# Side-chain recognition between a minibinder and a nucleotidyltransferase domain

The target was a nucleotidyltransferase domain protein from Eubacteriales. Its binding site spanned a helix, an adjacent strand and nearby loops, and the binder was a helical miniprotein of 92 residues.

Target sequence: MGEMLNTVDNKIAESVSSDKDIAIAQKVKQSIAGKIPLYEVRLYGSRARGDASTDSDLDLYLETGPISREQRRLISDLVWGIGFENDVVISPLVIPQSEARNGAFSVSMLCQTIKNEGISI

Starting binder sequence: QESAEEIEKELKKVDFLLSQFMRSFSRFKDKFIQQLAVRSNGDERSIADIQFLISLFEQKNEDSAYKQSKYREMKKKAKDEIDFFEIYKNNQ

Here is the predicted structure of the unmutated complex.
Amino acid sequence: MGEMLNTVDNKIAESVSSDKDIAIAQKVKQSIAGKIPLYEVRLYGSRARGDASTDSDLDLYLETGPISREQRRLISDLVWGIGFENDVVISPLVIPQSEARNGAFSVSMLCQTIKNEGISI
Amino acid sequence: QESAEEIEKELKKVDFLLSQFMRSFSRFKDKFIQQLAVRSNGDERSIADIQFLISLFEQKNEDSAYKQSKYREMKKKAKDEIDFFEIYKNNQ
């Protein structure tokens, strides 16, 4: 019973980011939700794979609807503040849903990596 | 004195995060140039695909400039606070 749980937890930990990284990503989502049209948030990159160092960026995919220049700046402000408070550089990738579903990004290797390795927040 | 120590600790945190960010941005720029070279090598690209890749680089570059500006503002504010404390202390 406990050995089976430990084995599953170890495999999850090897392929998944730390609880802190997920909590940081959730805070970004919560801070942005209701202020911009936000459809999906994924943690990706080395922190999602579980092979990050402490100096690694926290790579965050934000799939949005149409946003104004001021709303894009709001994302930058919130991401910077949350990153500073948590001693991490958060690197947002903001992709319009039209590009993620029907555009050049939708068939890119980066998009496939995010969908395959990313952690839905 | 505790206020001065807190400001110096904040300056060290700012310097650490700025250094981490500059390394991360340098690695991103190198990878982006490599991706453009691979996609341009003998293969036809639609103008829309190339413009989209350029827009991703512009997004990262603008984010970089924003973060650098924020760190510079924090360093300036901390320096002004230290200078203020030193002026006040010297006038006692």

Every structure and every change in binding described here was computed, and none was measured.

At the outset, the binder's first helix lay against the target's Phe84 and Val89 and the acidic loop residues Asp55, Asp57 and Asp87. Its second helix ran from the target's Phe105, past strand residues 89 to 94, to Trp80. All swaps were in the binder, and each mutant was compared with its parent, the best design up to that point.

## 1. Glu10Gly/Lys13Pro/Arg39Glu/Tyr66Gln

Glu10 grazed target Phe84, and Arg39 grazed Met109. Lys13 lay against Phe84, hydrogen-bonded to its backbone and formed a salt bridge with Asp87. Tyr66 covered target Ser76, Asp77 and Trp80, with a hydrogen bond to Asp77.

For this binder, the swaps were predicted to hinder binding, and the parent stayed. No reliable binding mode emerged. Glycine and proline both destabilize helices, and an aromatic contact was also removed, so several causes were plausible.

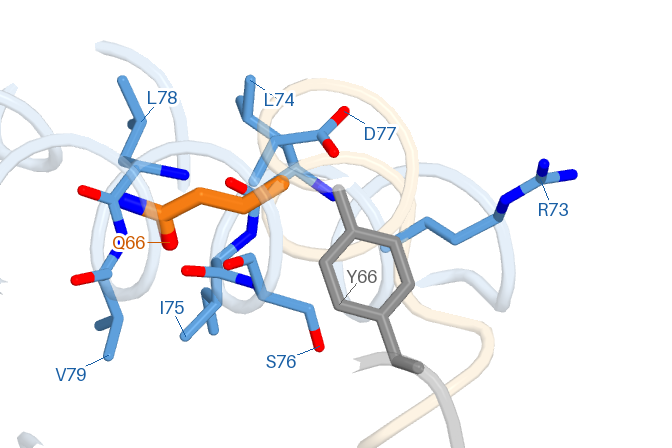
Tyr66Gln overlaid on the parent's pose near target Arg73, Ser76 and Asp77, with the old side chain gray, the new one orange and target residues blue. These views use one predicted model apiece and draw its polar contacts as dashes; the text counts only contacts that most of the models share.

## 2. Leu17Val/Lys70Leu

Leu17 rested against target Phe84 and Asp87, and Lys70 against Trp80.

Once these swaps were made, the modelled interaction was undermined, and both were dropped. The mutant could not be placed with confidence. Valine's shorter reach or the loss of lysine's charge may have been responsible.

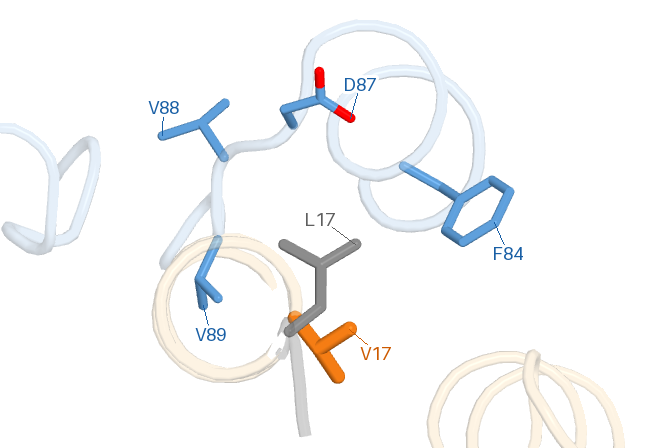
Leu17Val overlaid on the parent's pose near target Phe84, Asp87 and Val89.

## 3. Lys70Phe

This swap put an aromatic ring in place of the lysine lying along target Trp80.

Bearing Lys70Phe, the binder was predicted to bind less strongly, and the parent was retained. No dependable pose was found. Since leucine had also appeared here in a poorer mutant, greasiness alone seemed insufficient: lysine can lay its methylenes on the indole while offering a charge to nearby target Asp77.

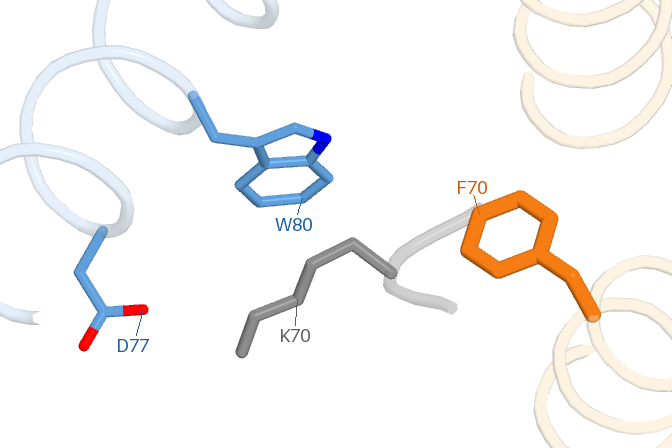
Lys70Phe overlaid on the parent's pose beside target Asp77 and Trp80.

## 4. Lys13Leu/Arg23Thr/Leu56Phe/Lys60Arg

Lys13 and Arg23 formed salt bridges with target Asp87 and Asp55, respectively. Leu56 brushed target Leu93 and Ile95, while Lys60 hydrogen-bonded to Ser91.

When these swaps were introduced, predicted binding declined, and the set was discarded. The complex had no well-defined arrangement. Removing positive charges that faced acidic loops was a plausible cause, though no swap was isolated.

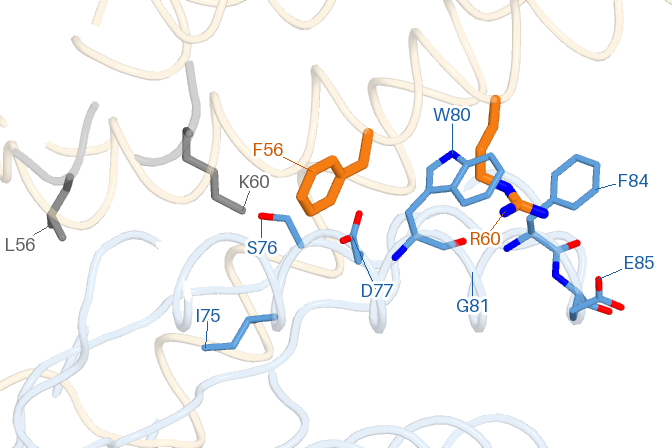
Lys60Arg and Leu56Phe overlaid on the parent's pose, with target Ser76, Asp77, Trp80 and Phe84.

## 5. Asp49Glu/Tyr66Phe

Asp49 made only glancing contact with target Ala104. Tyr66 sat on the target helix, hydrogen-bonded to Asp77.

For this binder, the pair was predicted to help binding, and the mutant became the parent. Glu49 had no lasting contact. Phe66 kept the packing against target Ser76, Asp77 and Trp80 and added Arg73, while binder Lys70 gained a salt bridge to Asp77. Removing the hydroxyl may have freed that carboxylate for a charged partner, although Glu49 could have contributed.

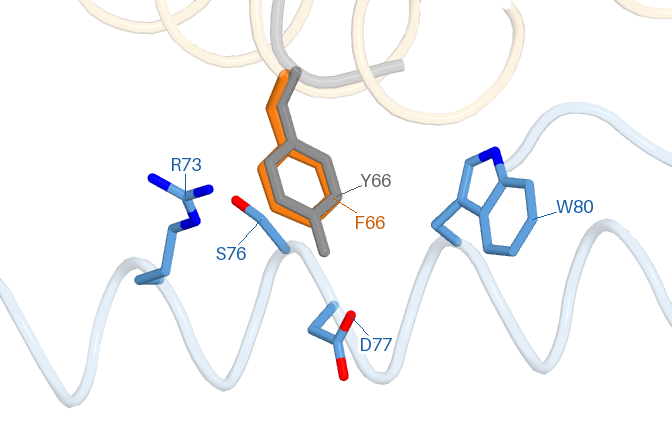
Tyr66Phe with target Arg73, Ser76, Asp77 and Trp80.

## 6. Phe16Arg

Phe16, in the first helix, had no persistent contact with the target.

Once Phe16Arg was made, the computed interaction was strengthened, and the swap was carried forward. Arg16 took over the salt bridge to target Asp87 from binder Lys13. Because one bridge replaced another, the benefit may have come from extra positive charge beside an acidic surface.

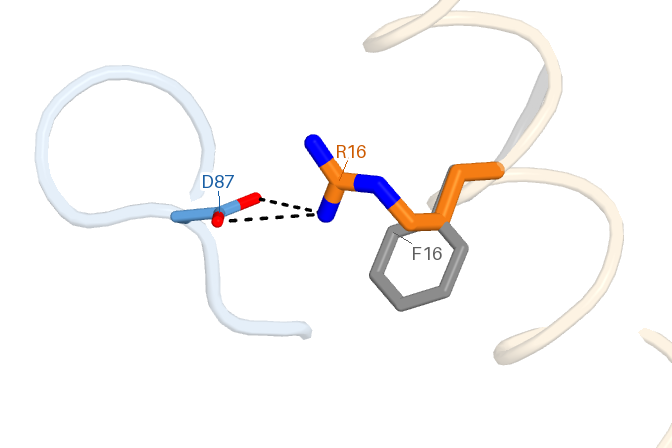
Phe16Arg beside target Asp87.

## 7. Gln59Asn

Gln59, in the second helix, nestled against target Leu93 and Val94 and hydrogen-bonded to the Val94 backbone.

Bearing Gln59Asn, the binder was predicted to bind far less strongly, and the swap was rejected. No credible pose remained. Asparagine has the same amide on a chain one methylene shorter, which suggested that reaching the target's backbone required glutamine's length.

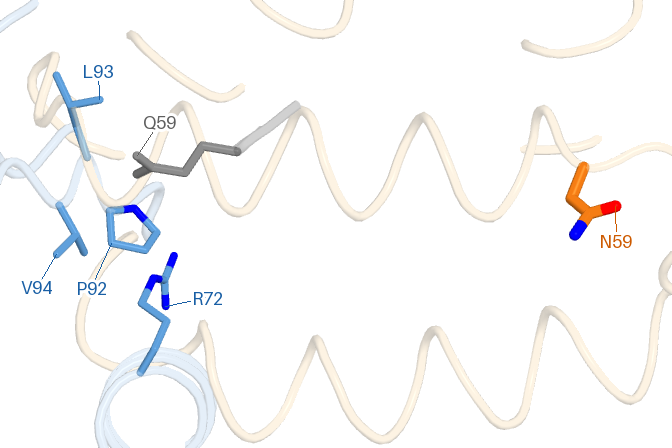
Gln59Asn overlaid on the parent's pose near target Arg72, Pro92, Leu93 and Val94.

## 8. Phe21Asn/Lys67Phe

Phe21 and Lys67 both leaned on target Val89, and Lys67 also hydrogen-bonded to the backbone of Ile90.

When the pair was introduced, predicted binding improved, giving a new parent. Asn21 scarcely reached Val89, but Phe67 settled among target Ser76, Trp80 and Pro92. Binder Gln59 gained packing and a hydrogen bond with target Arg72, and Gln20 bonded to the target's Ser56 backbone, while contacts with Pro92, Leu93 and Ser108 lapsed elsewhere on the binder. A ring filling the space between the target's helix and strand was a likely explanation, but neither swap was tested alone.

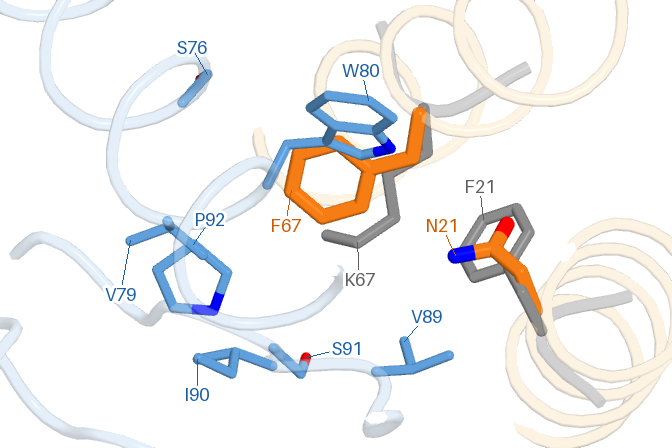
Lys67Phe and Phe21Asn with target Ser76, Trp80, Val89 and Pro92.

## 9. Glu10Tyr/Leu17Lys/Ala48Glu/Gln59Gly

Glu10 touched target Phe84, and Leu17 lay across Phe84, Asp87, Val88 and Val89. Ala48 skimmed target Ala104, while Gln59 linked Arg72 and Val94.

For this binder, the swaps were predicted to hinder binding severely, and none was kept. The mutant found no convincing position. Deleting the Gln59 side chain might have sufficed, but placing a charge on Leu17's largely nonpolar patch was also suspect.

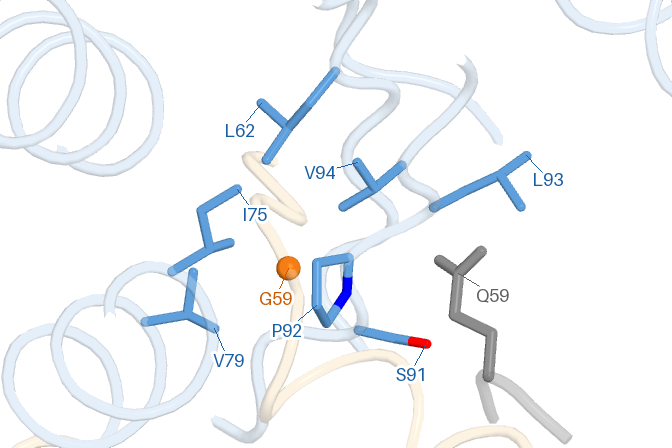
Gln59Gly overlaid on the parent's pose, with target Ser91, Pro92, Leu93 and Val94.

## 10. Arg16Lys

Arg16 held the salt bridge to target Asp87.

Once Arg16Lys was made, the modelled interaction was essentially preserved, and the parent kept its arginine. Lys16 only brushed target Asp55, but binder Lys13 resumed the bridge to Asp87. Binder Phe52 regained target Ser108, and Gln20 lost its bond to Ser56. Positive charge in this region apparently mattered more than which residue made the bridge.

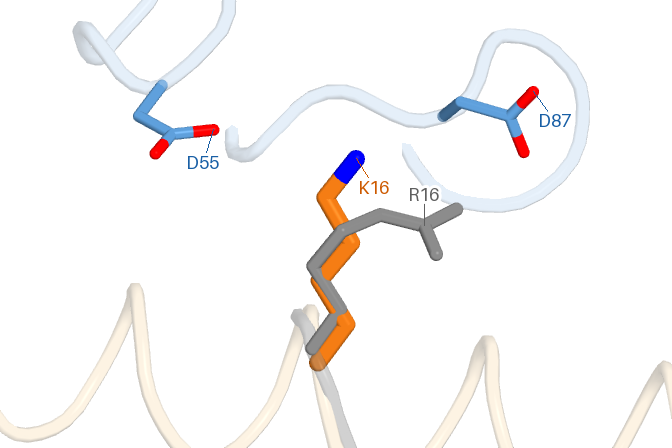
Arg16Lys with target Asp55 and Asp87.

## 11. Gln59Val/Lys70Ile

Gln59 hydrogen-bonded to target Arg72 and the Val94 backbone. Lys70 paired with target Asp77 and lay along Trp80.

Bearing these swaps, the binder was expected to bind much less strongly, so the parent stood. Its placement became uncertain. Neither branched hydrocarbon could make the polar bonds of the residue it replaced, consistent with earlier losses at both positions.

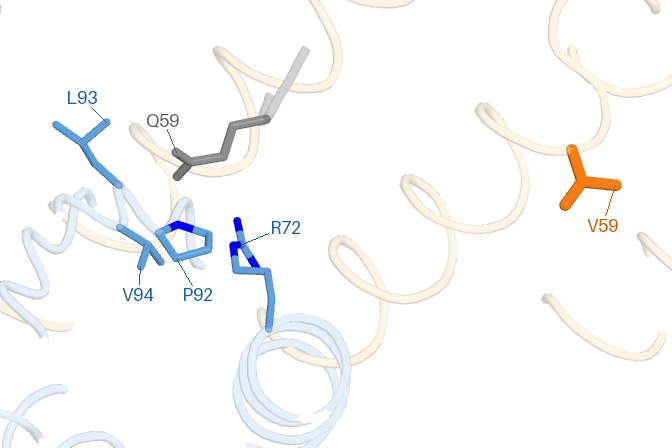
Gln59Val overlaid on the parent's pose near target Arg72, Pro92, Leu93 and Val94.

## 12. Gln20Ser/Asn21Lys/Phe52Tyr/Leu56Thr

Gln20 touched target Asp55 and Val89 and bonded to the backbone of Asp55 and Ser56. Asn21 grazed target Val89, Phe52 rested on Ala104 and Phe105, and Leu56 lightly met Leu93 and Leu110.

When these swaps were introduced, computed binding declined, and they were set aside. Ser20 kept only the Asp55 backbone bond, Lys21 lay against Val89, and Thr56 remained marginal. Tyr52 shifted onto target Phe105, Ser108 and Leu110. Binder Glu49 and Phe67 gained contacts with target Met109 and Val89, respectively, but Gln59 lost Arg72 and Lys60 lost its bond to the Pro92 backbone. A slight displacement of the second helix may have cost more than it gained.

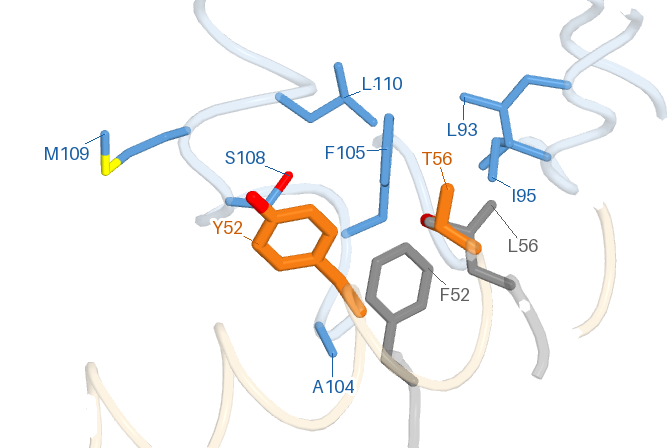
Phe52Tyr and Leu56Thr with target Leu93, Ala104, Phe105, Ser108 and Leu110.

## 13. Lys60Glu/Tyr71His

Lys60 hydrogen-bonded to target Ser91 and the Pro92 backbone, and Tyr71 lay against Trp80.

For this binder, the pair was predicted to hinder binding greatly and was not retained. Glu60 hardly reached its former partners, and His71 made no steady contact. Binder Phe67 lost target Ser76 and Pro92, and a new salt bridge from binder Glu62 to target Arg69 did not compensate. A carboxylate cannot donate a hydrogen bond to a backbone carbonyl, which may explain part of the loss, as may the smaller ring at 71.

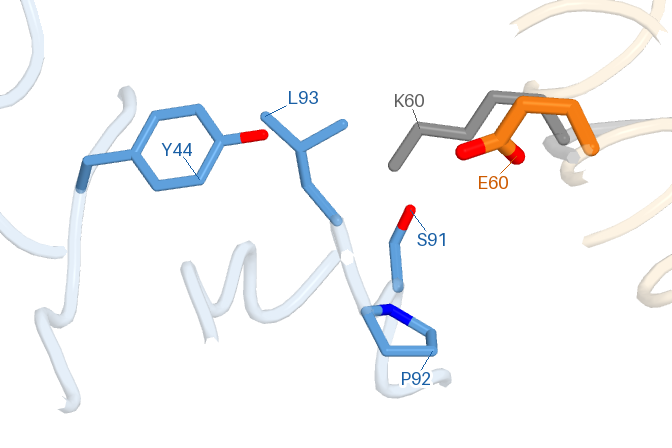
Lys60Glu with target Tyr44, Ser91, Pro92 and Leu93.

## 14. Glu10Gln/Gln59Met

Glu10 rested on target Phe84, and Gln59 spanned Arg72 and Val94.

Once these swaps were made, the predicted interaction was badly undermined, and the parent remained. No trustworthy complex resulted. Methionine has roughly glutamine's reach but lacks its amide. Together with the asparagine result, this suggested that position 59 needed both, although Glu10Gln could not be ruled out.

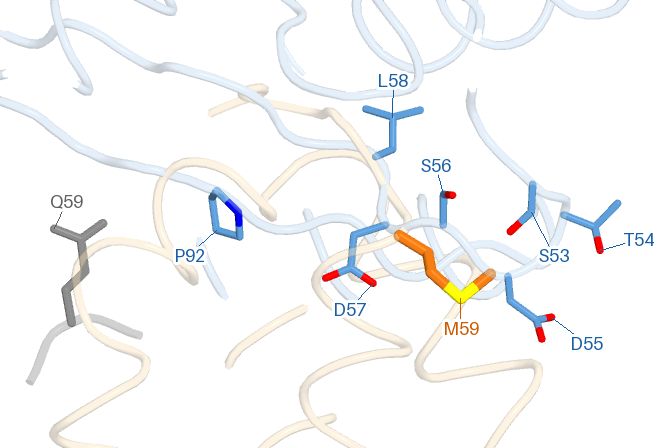
Gln59Met overlaid on the parent's pose, with target Asp55, Ser56, Asp57 and Pro92.

## 15. Phe52Ala/Leu56Glu

Phe52 covered target Ala104 and Phe105, and Leu56 sat at the edge of Leu93 and Leu110.

Bearing these swaps, the binder was predicted to bind far less strongly, and both were discarded. The mutant had no confident docking position. Removing a ring and adding a charge beside the same hydrophobic patch could each have been costly.

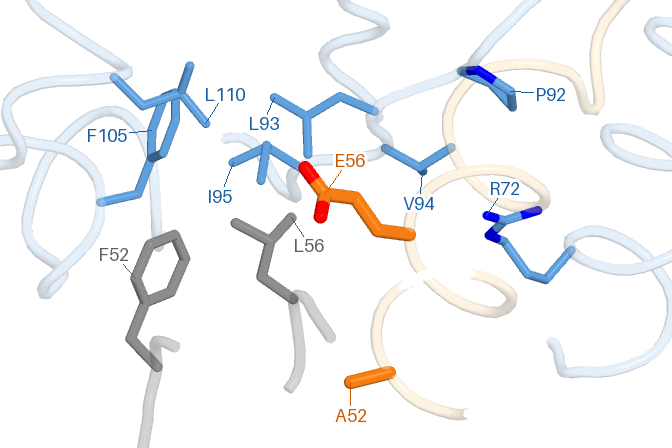
Phe52Ala and Leu56Glu overlaid on the parent's pose near target Leu93, Ile95, Phe105 and Leu110.

## 16. Met74Lys

Met74, in the second helix, lay across target Trp80 and Phe84.

When Met74Lys was introduced, predicted binding improved, and the mutant became the parent. Lys74 kept both aromatic partners, binder Tyr71 gained target Phe84, and Asn21 closed on Val89. Lysine's methylenes probably stood in for methionine, and its charge may have suited the rings and surrounding acids, though no new salt bridge appeared.

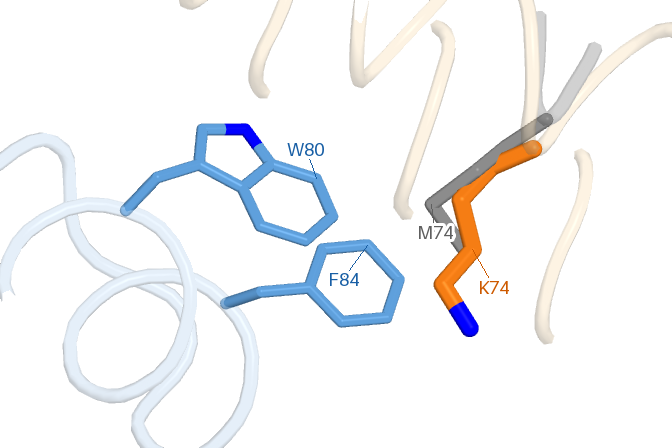
Met74Lys with target Trp80 and Phe84.

## 17. Asn21Leu/Arg27Ile/Val38Lys/Ala48Lys

Asn21 lay against target Val89, and Ala48 skimmed Ala104. Arg27 and Val38 had no regular target contact.

For this binder, the swaps were predicted to help binding, and all were carried forward. Leu21 stayed on Val89, now joined there by binder Leu17. Lys48 remained peripheral, and Ile27 and Lys38 made no steady contact. Better nonpolar cover of Val89 was plausible, but the contacts changed too little to assign credit.

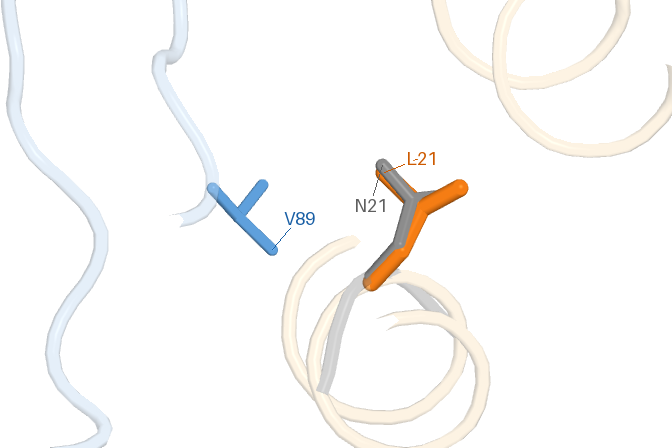
Asn21Leu beside target Val89.

## 18. Gln20Arg

Gln20 touched target Asp55 and Val89 and hydrogen-bonded to Asp57 and the backbone of Asp55 and Ser56.

Once Gln20Arg was made, the computed interaction was about as strong as in the parent, which was kept. Arg20 lay against Asp55, formed a salt bridge with it and bonded to the target's Asp87 backbone, while binder Leu17 lost Val89. The new ion pair seemingly just offset the contacts surrendered.

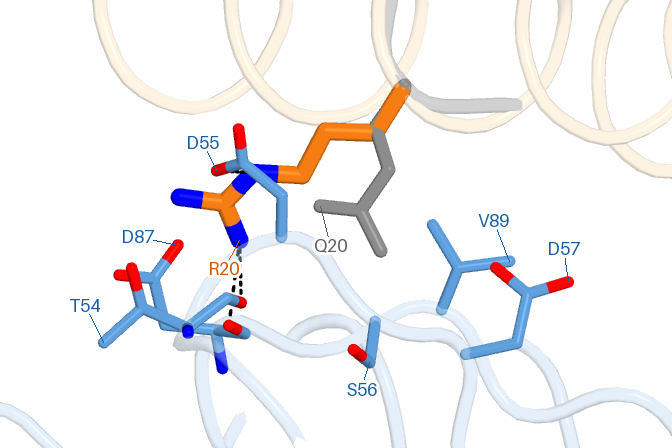
Gln20Arg with target Asp55, Ser56, Asp57, Asp87 and Val89.

## The resulting design and the target's preferences

Mutant 17 was the best overall, with a confidently modelled interface and far better predicted binding than the start. It carried Phe16Arg/Phe21Leu/Arg27Ile/Val38Lys/Ala48Lys/Asp49Glu/Tyr66Phe/Lys67Phe/Met74Lys.

Final binder sequence: QESAEEIEKELKKVDRLLSQLMRSFSIFKDKFIQQLAKRSNGDERSIKEIQFLISLFEQKNEDSAFFQSKYREKKKKAKDEIDFFEIYKNNQ

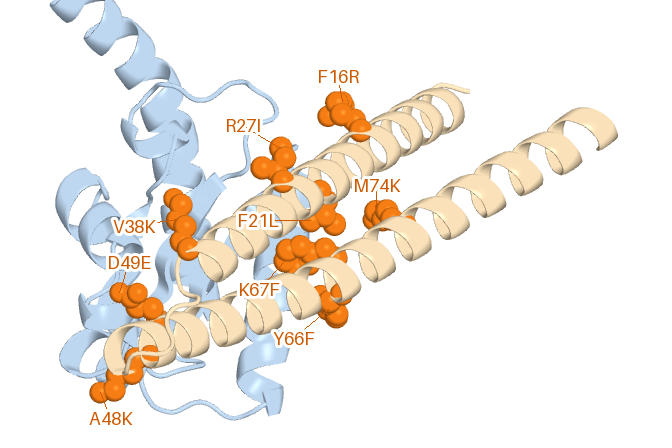
The whole final complex, with the target pale blue, the binder pale orange and side chains that differ from the start as orange spheres.

Along the target's strand, the predictions favored glutamine at binder position 59, with an amide reaching Arg72 and the Val94 backbone, and lysine at 60, bonding to Ser91 and Pro92. Around the target's helix, they favored aromatic rings at binder positions 66, 67 and 71 and lysines at 70 and 74, both lying on Trp80, with Lys70 also pairing with Asp77.

Near the target's acidic loops, the favored binder had lysine at 13, arginine or lysine at 16, and glutamine or arginine at 20. Its Leu17 and Leu21 covered target Val89, and its Phe52 covered Ala104 and Phe105. Single swaps supported the choices at 16, 20, 59, 70 and 74, whereas the others rested on grouped swaps and modelled contacts.

The predictions argued most clearly against shortening Gln59 or making position 70 purely hydrophobic. Less directly, they disfavored removing the amide at 59, placing acids at 56 or 60, deleting the ring at 52, shortening or charging Leu17, and putting glycine or proline in the first helix.